# Fitting a minibinder to a peptidase A2 domain

How can a small helical protein cover a surface where aromatic side chains lie among charges and exposed backbone? It must bury the greasy parts while leaving polar groups with partners. That is the problem this peptidase A2 domain-containing protein poses for a 63-residue minibinder. All structures and binding effects here come from computation, with none measured.

Target: MGLIYKEMELRGPKGGRRFKALMDTGASESFIRATEARLIARPFKMAEPITLELGKGKIKADRIIFANVQLDGYRLHWTFIVISGLSEEVIVGADFFQRWKIKLDPETEKVIIDPKALRIKLTKNKVS

Starting binder: MLTVEEKIELLEKEGRKALAEFMRIMGPDSKQFERILSAFAGFSDEEVAEIAEEELKVWEESQ

Here is the predicted structure of the unmutated complex.
């Protein structure tokens, strides 16, 4: 089983950077390594830390960033949990794929995005 | 019991309009909603408005 990596631009208040992102449907959350996070944003401390299963152990995390994500020509916002010492620069997990109805094709290693799913969630500045 | 959208509507009704708007733009699921809420727990809605403007400015410039 091969790992699927995509180069993605993440943008925050300190600017945008392109990162190598692991597309990991086995991860329930999305993560960014602390050094990379600080290039684009100042992480927020959560009042309530969370316990995560990441790799082979449990860790506690209390920092997140918000980022605009450019993936295959689409712009999506997402929250990334900041992890010191993460083995990858960015991990995009099942939370992101499920929210935006994104699929991975294991044979081609391509991301499959349905524009209809994105259009519902891309309406600007509307209050429902 | 409450959907994310219903929780966002409650934020508006409680006077947290800036936080509610930020939530809508971010499009969170239930877990992400709670994490954003936890990140902003110590901020007034005026402070959230300033922070959200800074965060979203980059997205508007990317259009």
């Amino acid at each position: 089983m091969g790992l699927i990596y995509k180069e993605m631009e993440l943008r925050g208040p300190k600017g945008g950077r392109r990162f190598k992102a692991l597309m990991d449907t086995g991860a329930s959350e999305s993560f960014i390594r602390a050094t990379e996070a600080r290039l684009i944003a100042r992480p927020f401390k959560m009042a309530e830390p969370i316990t995560l299963e990441l790799g082979k152990g449990k860790i506690k995390a209390d920092r997140i960033i918000f980022a605009n994500v450019q993936l295959d020509g689409y712009r999506l916002h997402w929250t990334f949990i900041v992890i010191s010492g993460l083995s990858e620069e960015v991990i995009v997990g099942a939370d992101f794929f499920q929210r935006w109805k994104i699929k991975l094709d294991p044979e081609t290693e391509k991301v499959i995005i349905d524009p209809k799913a994105l259009r519902i969630k891309l309406t600007k500045n509307k209050v429902s | 019991m409450l959907t994310v959208e219903e929780k966002i509507e409650l934020l508006e009704k409680e006077g947290r309009k800036a936080l509610a708007e930020f939530m809508r733009i971010m499009g969170p699921d239930s877990k992400q909603f709670e994490r954003i809420l936890s990140a902003f727990a110590g901020f007034s809605d005026e402070e959230v408005a300033e922070i959200a403007e800074e965060e979203l400015k980059v997205w508007e410039e990317s259009q």

Every replacement is in the binder, and each mutant is built from and compared with the best design so far.

## Helix 3 and its surroundings

Binder K31, in helix 3, forms a salt bridge with target E29, while loop residue A41 grazes target A47. Is K31R/A41V a weaker or stronger predicted partner?

Weaker, it appears. R31 keeps the bridge and V41 rests against A47, but the binder shifts position. The added bulk may disturb its seating.

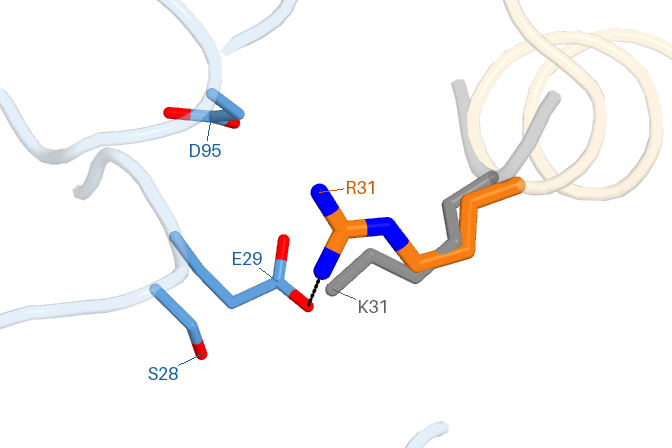
K31R near target S28, E29 and D95, with the old side chain gray, the new one orange and target residues blue. Only one of the repeated predictions is pictured each time, with dashes for its possible hydrogen bonds; the text counts only contacts that most of the models share.

Neither E12 in binder helix 1 nor L56 in helix 4 steadily touches the target. Is E12D/L56F predicted to strengthen or weaken binding?

To weaken it greatly, leaving no reliable binding arrangement. The contacts offer no explanation, though the binder's own fold might suffer.

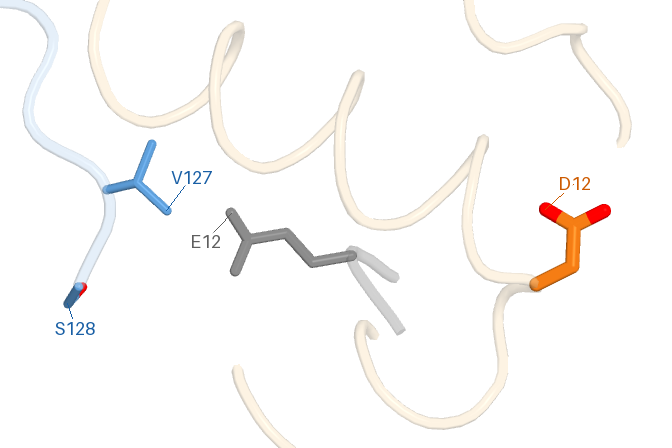
E12D, laid onto the earlier design's pose, near target V127 and S128.

Binder F22, in helix 2, lies against target F66, and A41 brushes target A47. Does F22Q/A41F lose or gain predicted affinity?

It loses a great deal, and its placement becomes uncertain. Polar glutamine is probably a poor substitute for an aromatic partner, although the bulky F41 could also interfere.

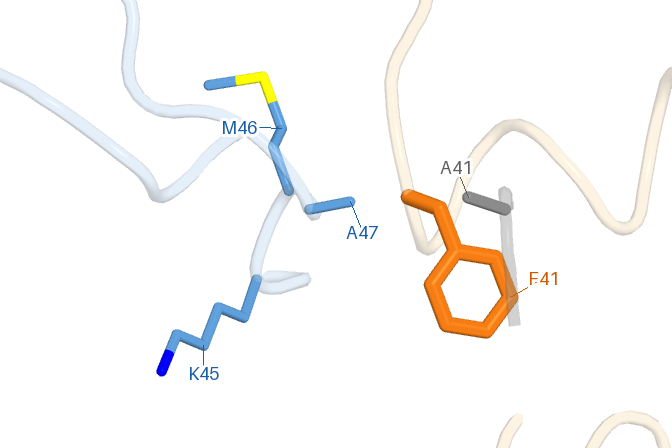
A41F beside target K45, M46 and A47.

## The loop after helix 2

Binder G27 hydrogen-bonds through its backbone to target R99. What is the predicted effect of G27F on binding?

Negative. The bond survives and the ring reaches target R99, W100 and R119, but binder R35 leaves target M46. A large ring here may gain contacts at the expense of fit elsewhere.

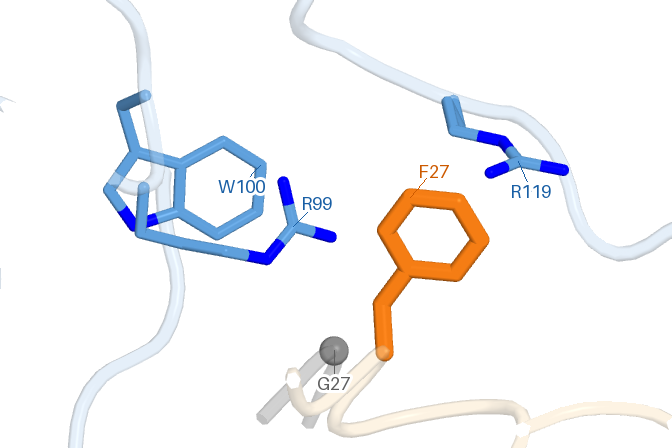
G27F among target R99, W100 and R119.

G27 still holds target R99, and binder E55, in helix 4, touches target P13 and F66. Is G27Q/E55Q a weaker or stronger partner in the model?

Stronger, and it becomes the best design so far. Q27 retains the backbone bond, Q55 hydrogen-bonds to target H77, and binder R35 gains a salt bridge with target D95. Removing a charge beside nonpolar residues may help, but neither replacement is tested alone.

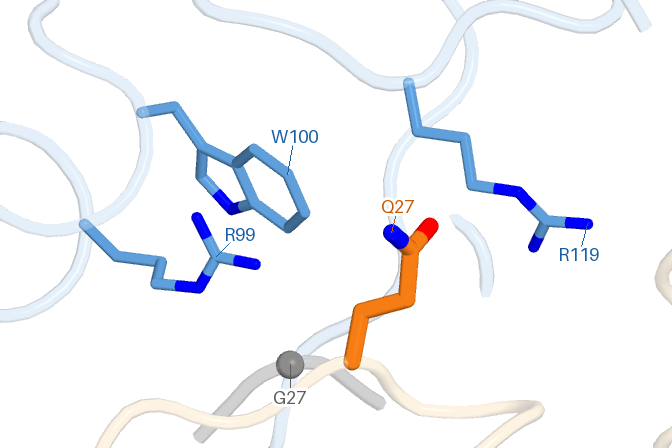
G27Q with target R99, W100 and R119.

## The faces of helices 2, 3 and 4

In helix 3, Q32 touches target W78 and hydrogen-bonds to T79 and D95, while R35 bridges to target E29 and D95 and lies against I50. Should Q32L/R35F strengthen or weaken predicted binding?

It weakens it sharply, with no dependable pose. Neither new side chain can form those polar bonds, which probably leaves the target's acids poorly partnered.

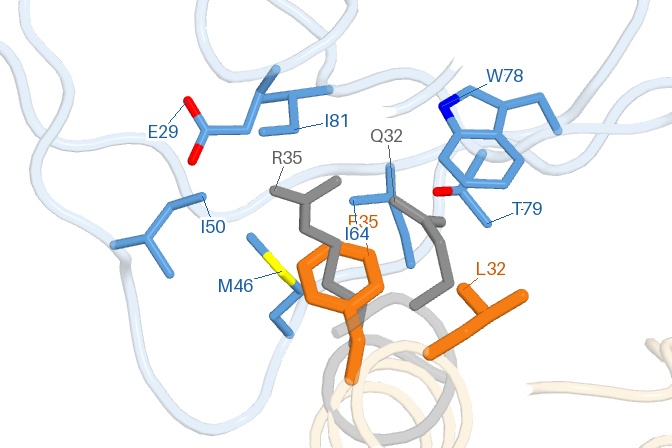
Q32L/R35F amid target E29, M46, I50, I64, W78, T79 and I81.

Binder F22 meets target F66, and R35 pairs with target E29 and D95. Would you expect F22I/R35G to lose or gain affinity?

The model predicts a heavy loss and cannot place the binder confidently. An aromatic ring and a positive charge disappear together, and glycine may also loosen helix 3.

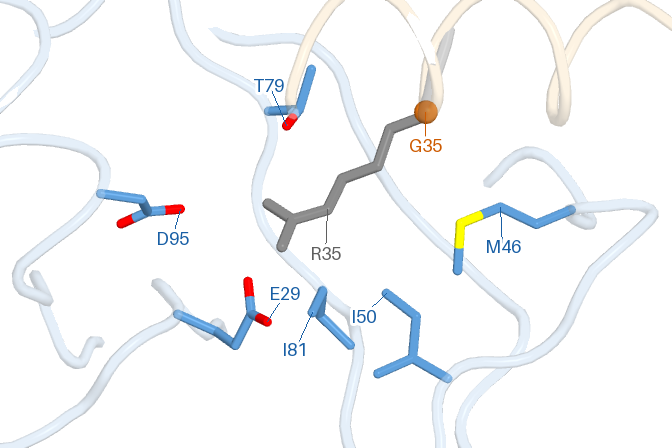
R35G, laid onto the earlier design's pose, near target E29, I50 and D95.

In helix 4, Q55 hydrogen-bonds to target H77, and W59 touches target H77 and K121. What is the predicted effect of Q55A/W59Y?

Negative. A55 hardly reaches H77, while Y59 keeps H77 but loses K121. The missing hydrogen bond and smaller ring could both contribute.

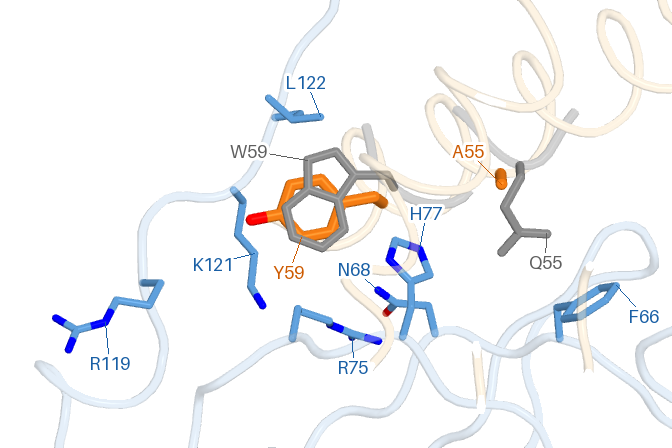
Q55A/W59Y near target F66, H77 and K121.

Binder F43, in the loop after helix 3, rests on target F44. Is F43L a weaker or stronger predicted partner?

Stronger, it appears, so F43L is carried forward. L43 has no steady target contact; binder E54 regains target P13, while R35 loses its bridge to target D95. These contacts do not clearly explain the gain.

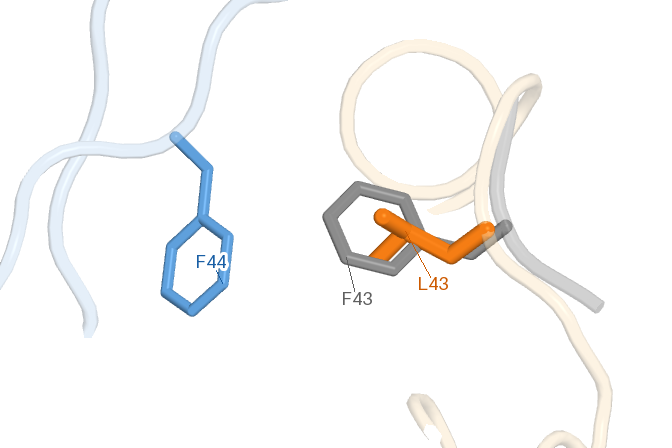
F43L beside target F44.

## Around target H77 and F66

Binder I25, in helix 2, nestles against target H77 and L122. Is I25N predicted to strengthen or weaken binding?

To weaken it greatly. N25 scarcely meets H77, and binder Q55 stops packing there too. This single replacement suggests that the position needs a nonpolar side chain.

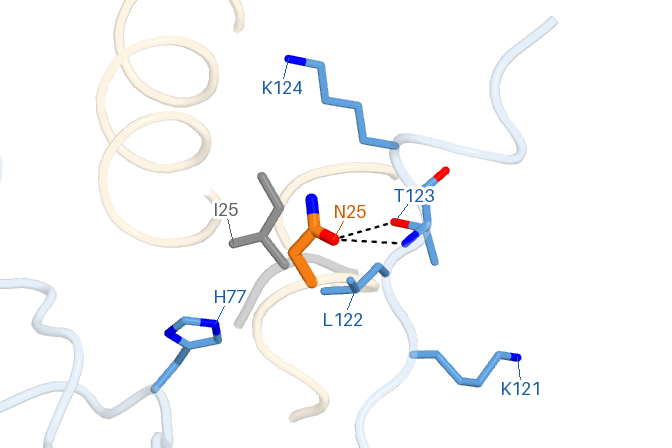
I25N near target H77, K121 and L122.

Binder A39, in helix 3, touches target I64, and W59 lies against target H77 and L122. Does A39Y/W59S lose or gain modelled affinity?

Neither, and it is not kept. Y39 spreads over target M46, I64 and T79, and S59 hydrogen-bonds to H77. However, binder K31 loses target E29 and Q32 loses T79, so gains and losses may cancel.

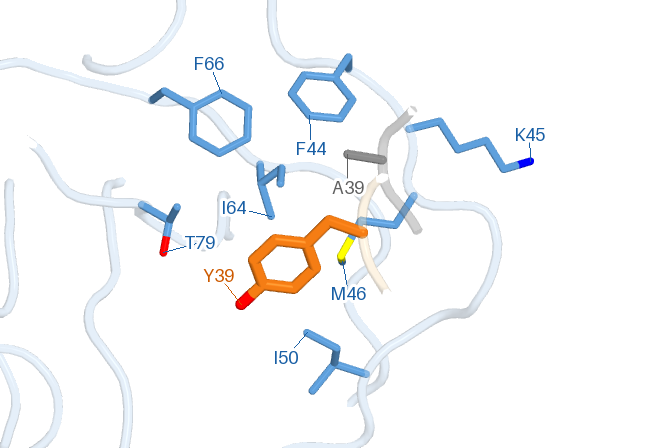
A39Y among target M46, I64, F66 and T79.

Binder loop residue P28 skims target R99, and K31 pairs with target E29. How does P28L/K31A affect predicted binding?

Negatively. L28 reaches target W78, but A31 makes no lasting contact. The new packing may not repay the lost salt bridge and the loss of proline's rigidity.

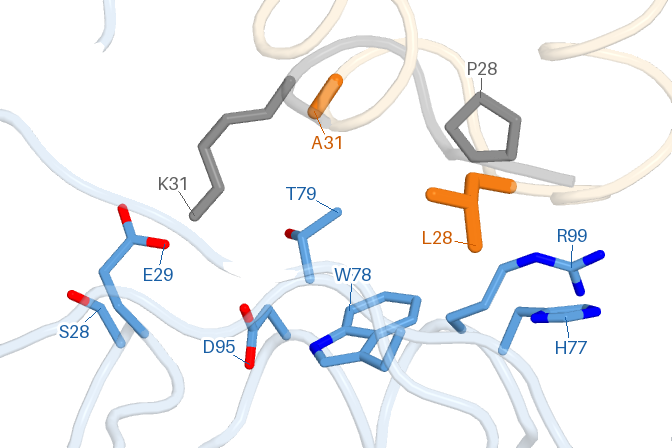
P28L/K31A near target E29, W78 and R99.

Binder F22 covers target F66, and A41 just reaches target A47. Is F22I/A41G a weaker or stronger partner in the model?

Much weaker. I22 hardly meets F66, G41 loses contact, and binder S38 gives up target M46 and a hydrogen bond to A47. Isoleucine probably lacks the ring's reach, though a more flexible loop may share the blame.

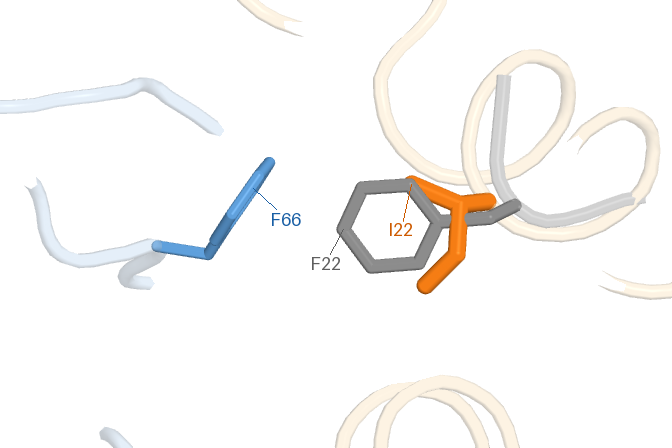
F22I beside target F66.

## Helices 3 and 4 against the target's strands

Binder F40, in helix 3, touches target F44 and F66, while L56 has no steady target contact. Is F40L/L56R predicted to strengthen or weaken binding?

To strengthen it, making this the best design so far. L40 keeps both aromatic partners, and R56 stays clear of the target. Binder Q32 gains a hydrogen bond to the backbone of target T79, which binder I36 now touches too. Leucine may let helix 3 settle closer, but R56 could contribute indirectly.

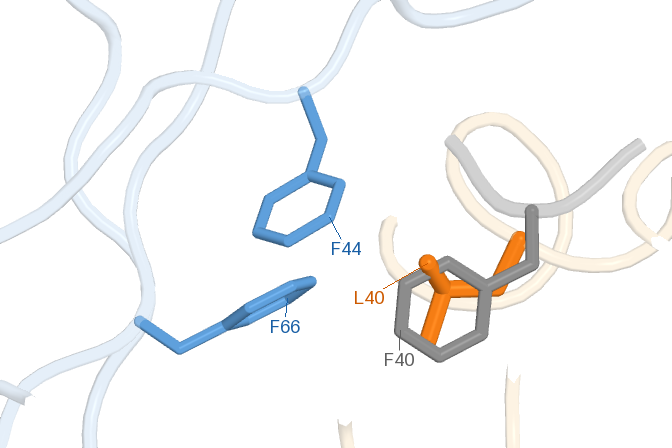
F40L with target F44 and F66.

Binder R35 now bridges to target E29 and D95, hydrogen-bonds to T79 and touches I64. V58, in helix 4, meets target R11, G12 and P13. Does R35V/V58K lose or gain predicted affinity?

It loses heavily. V35 touches target M46 and I64 but forms no polar bonds, and K58 loses R11. The missing bridges probably matter, and lysine may be repelled by R11.

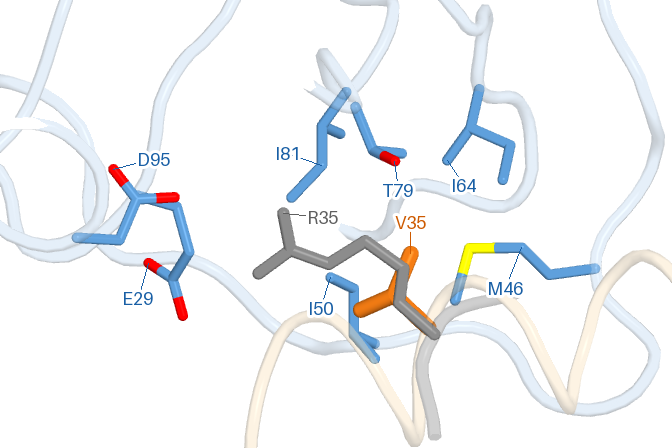
R35V near target E29, M46, I64, T79 and D95.

With R35 again bonded to target E29, D95 and T79, and V58 against target R11 through P13, what is the predicted effect of R35T/V58W?

Strongly negative. T35 retains only target I64. W58 adds contact with target N68 and a hydrogen bond to the G12 backbone, but these apparently cannot replace arginine's network.

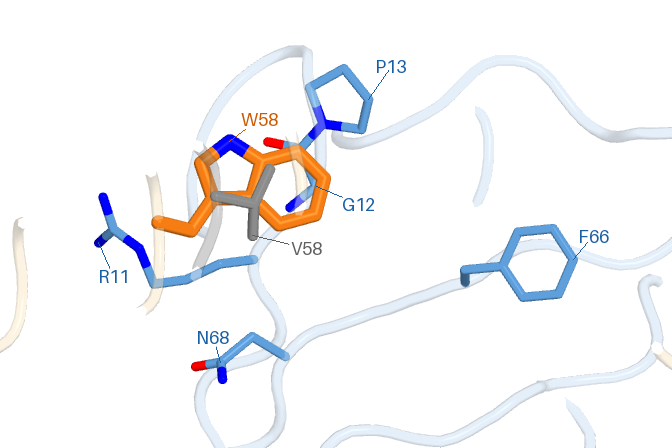
V58W near target R11, G12, P13 and N68.

## What this target wants

The best design overall carries G27Q/F40L/F43L/E55Q/L56R and is predicted to bind far better than the start.

Final binder: MLTVEEKIELLEKEGRKALAEFMRIMQPDSKQFERILSALAGLSDEEVAEIAEEQRKVWEESQ

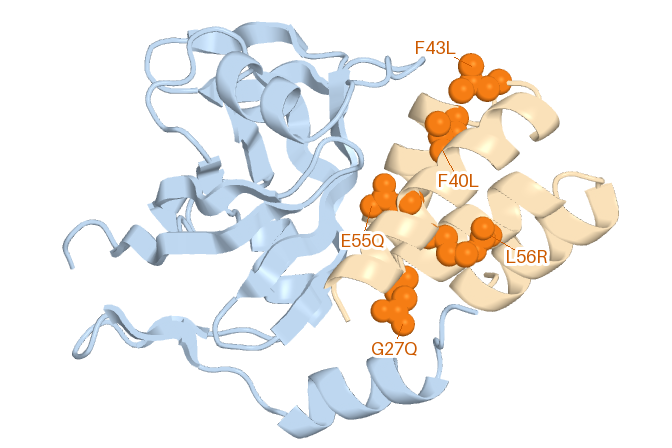
The final complex, with the target pale blue, the binder pale orange and side chains that differ from the start as orange spheres.

The predictions favor a nonpolar patch beside a polar network. Binder position 22 appears to need an aromatic ring against target F66, and position 25 a hydrophobic side chain near target H77. Leucine serves at 40, against target F44 and F66, and is preferred to phenylalanine at 43.

On the polar side, they favor binder R35 facing target E29 and D95, Q32 bonded to target T79, and K31 paired with target E29. Every mutant lacking R35 fares far worse, although each also carries a second replacement. Binder S38, never varied, holds the target backbone at A47 and E48, and glutamines at 27 and 55 are favored as a pair.

The predictions argue against asparagine at 25, phenylalanine at 27, and trading the salt bridges for extra packing.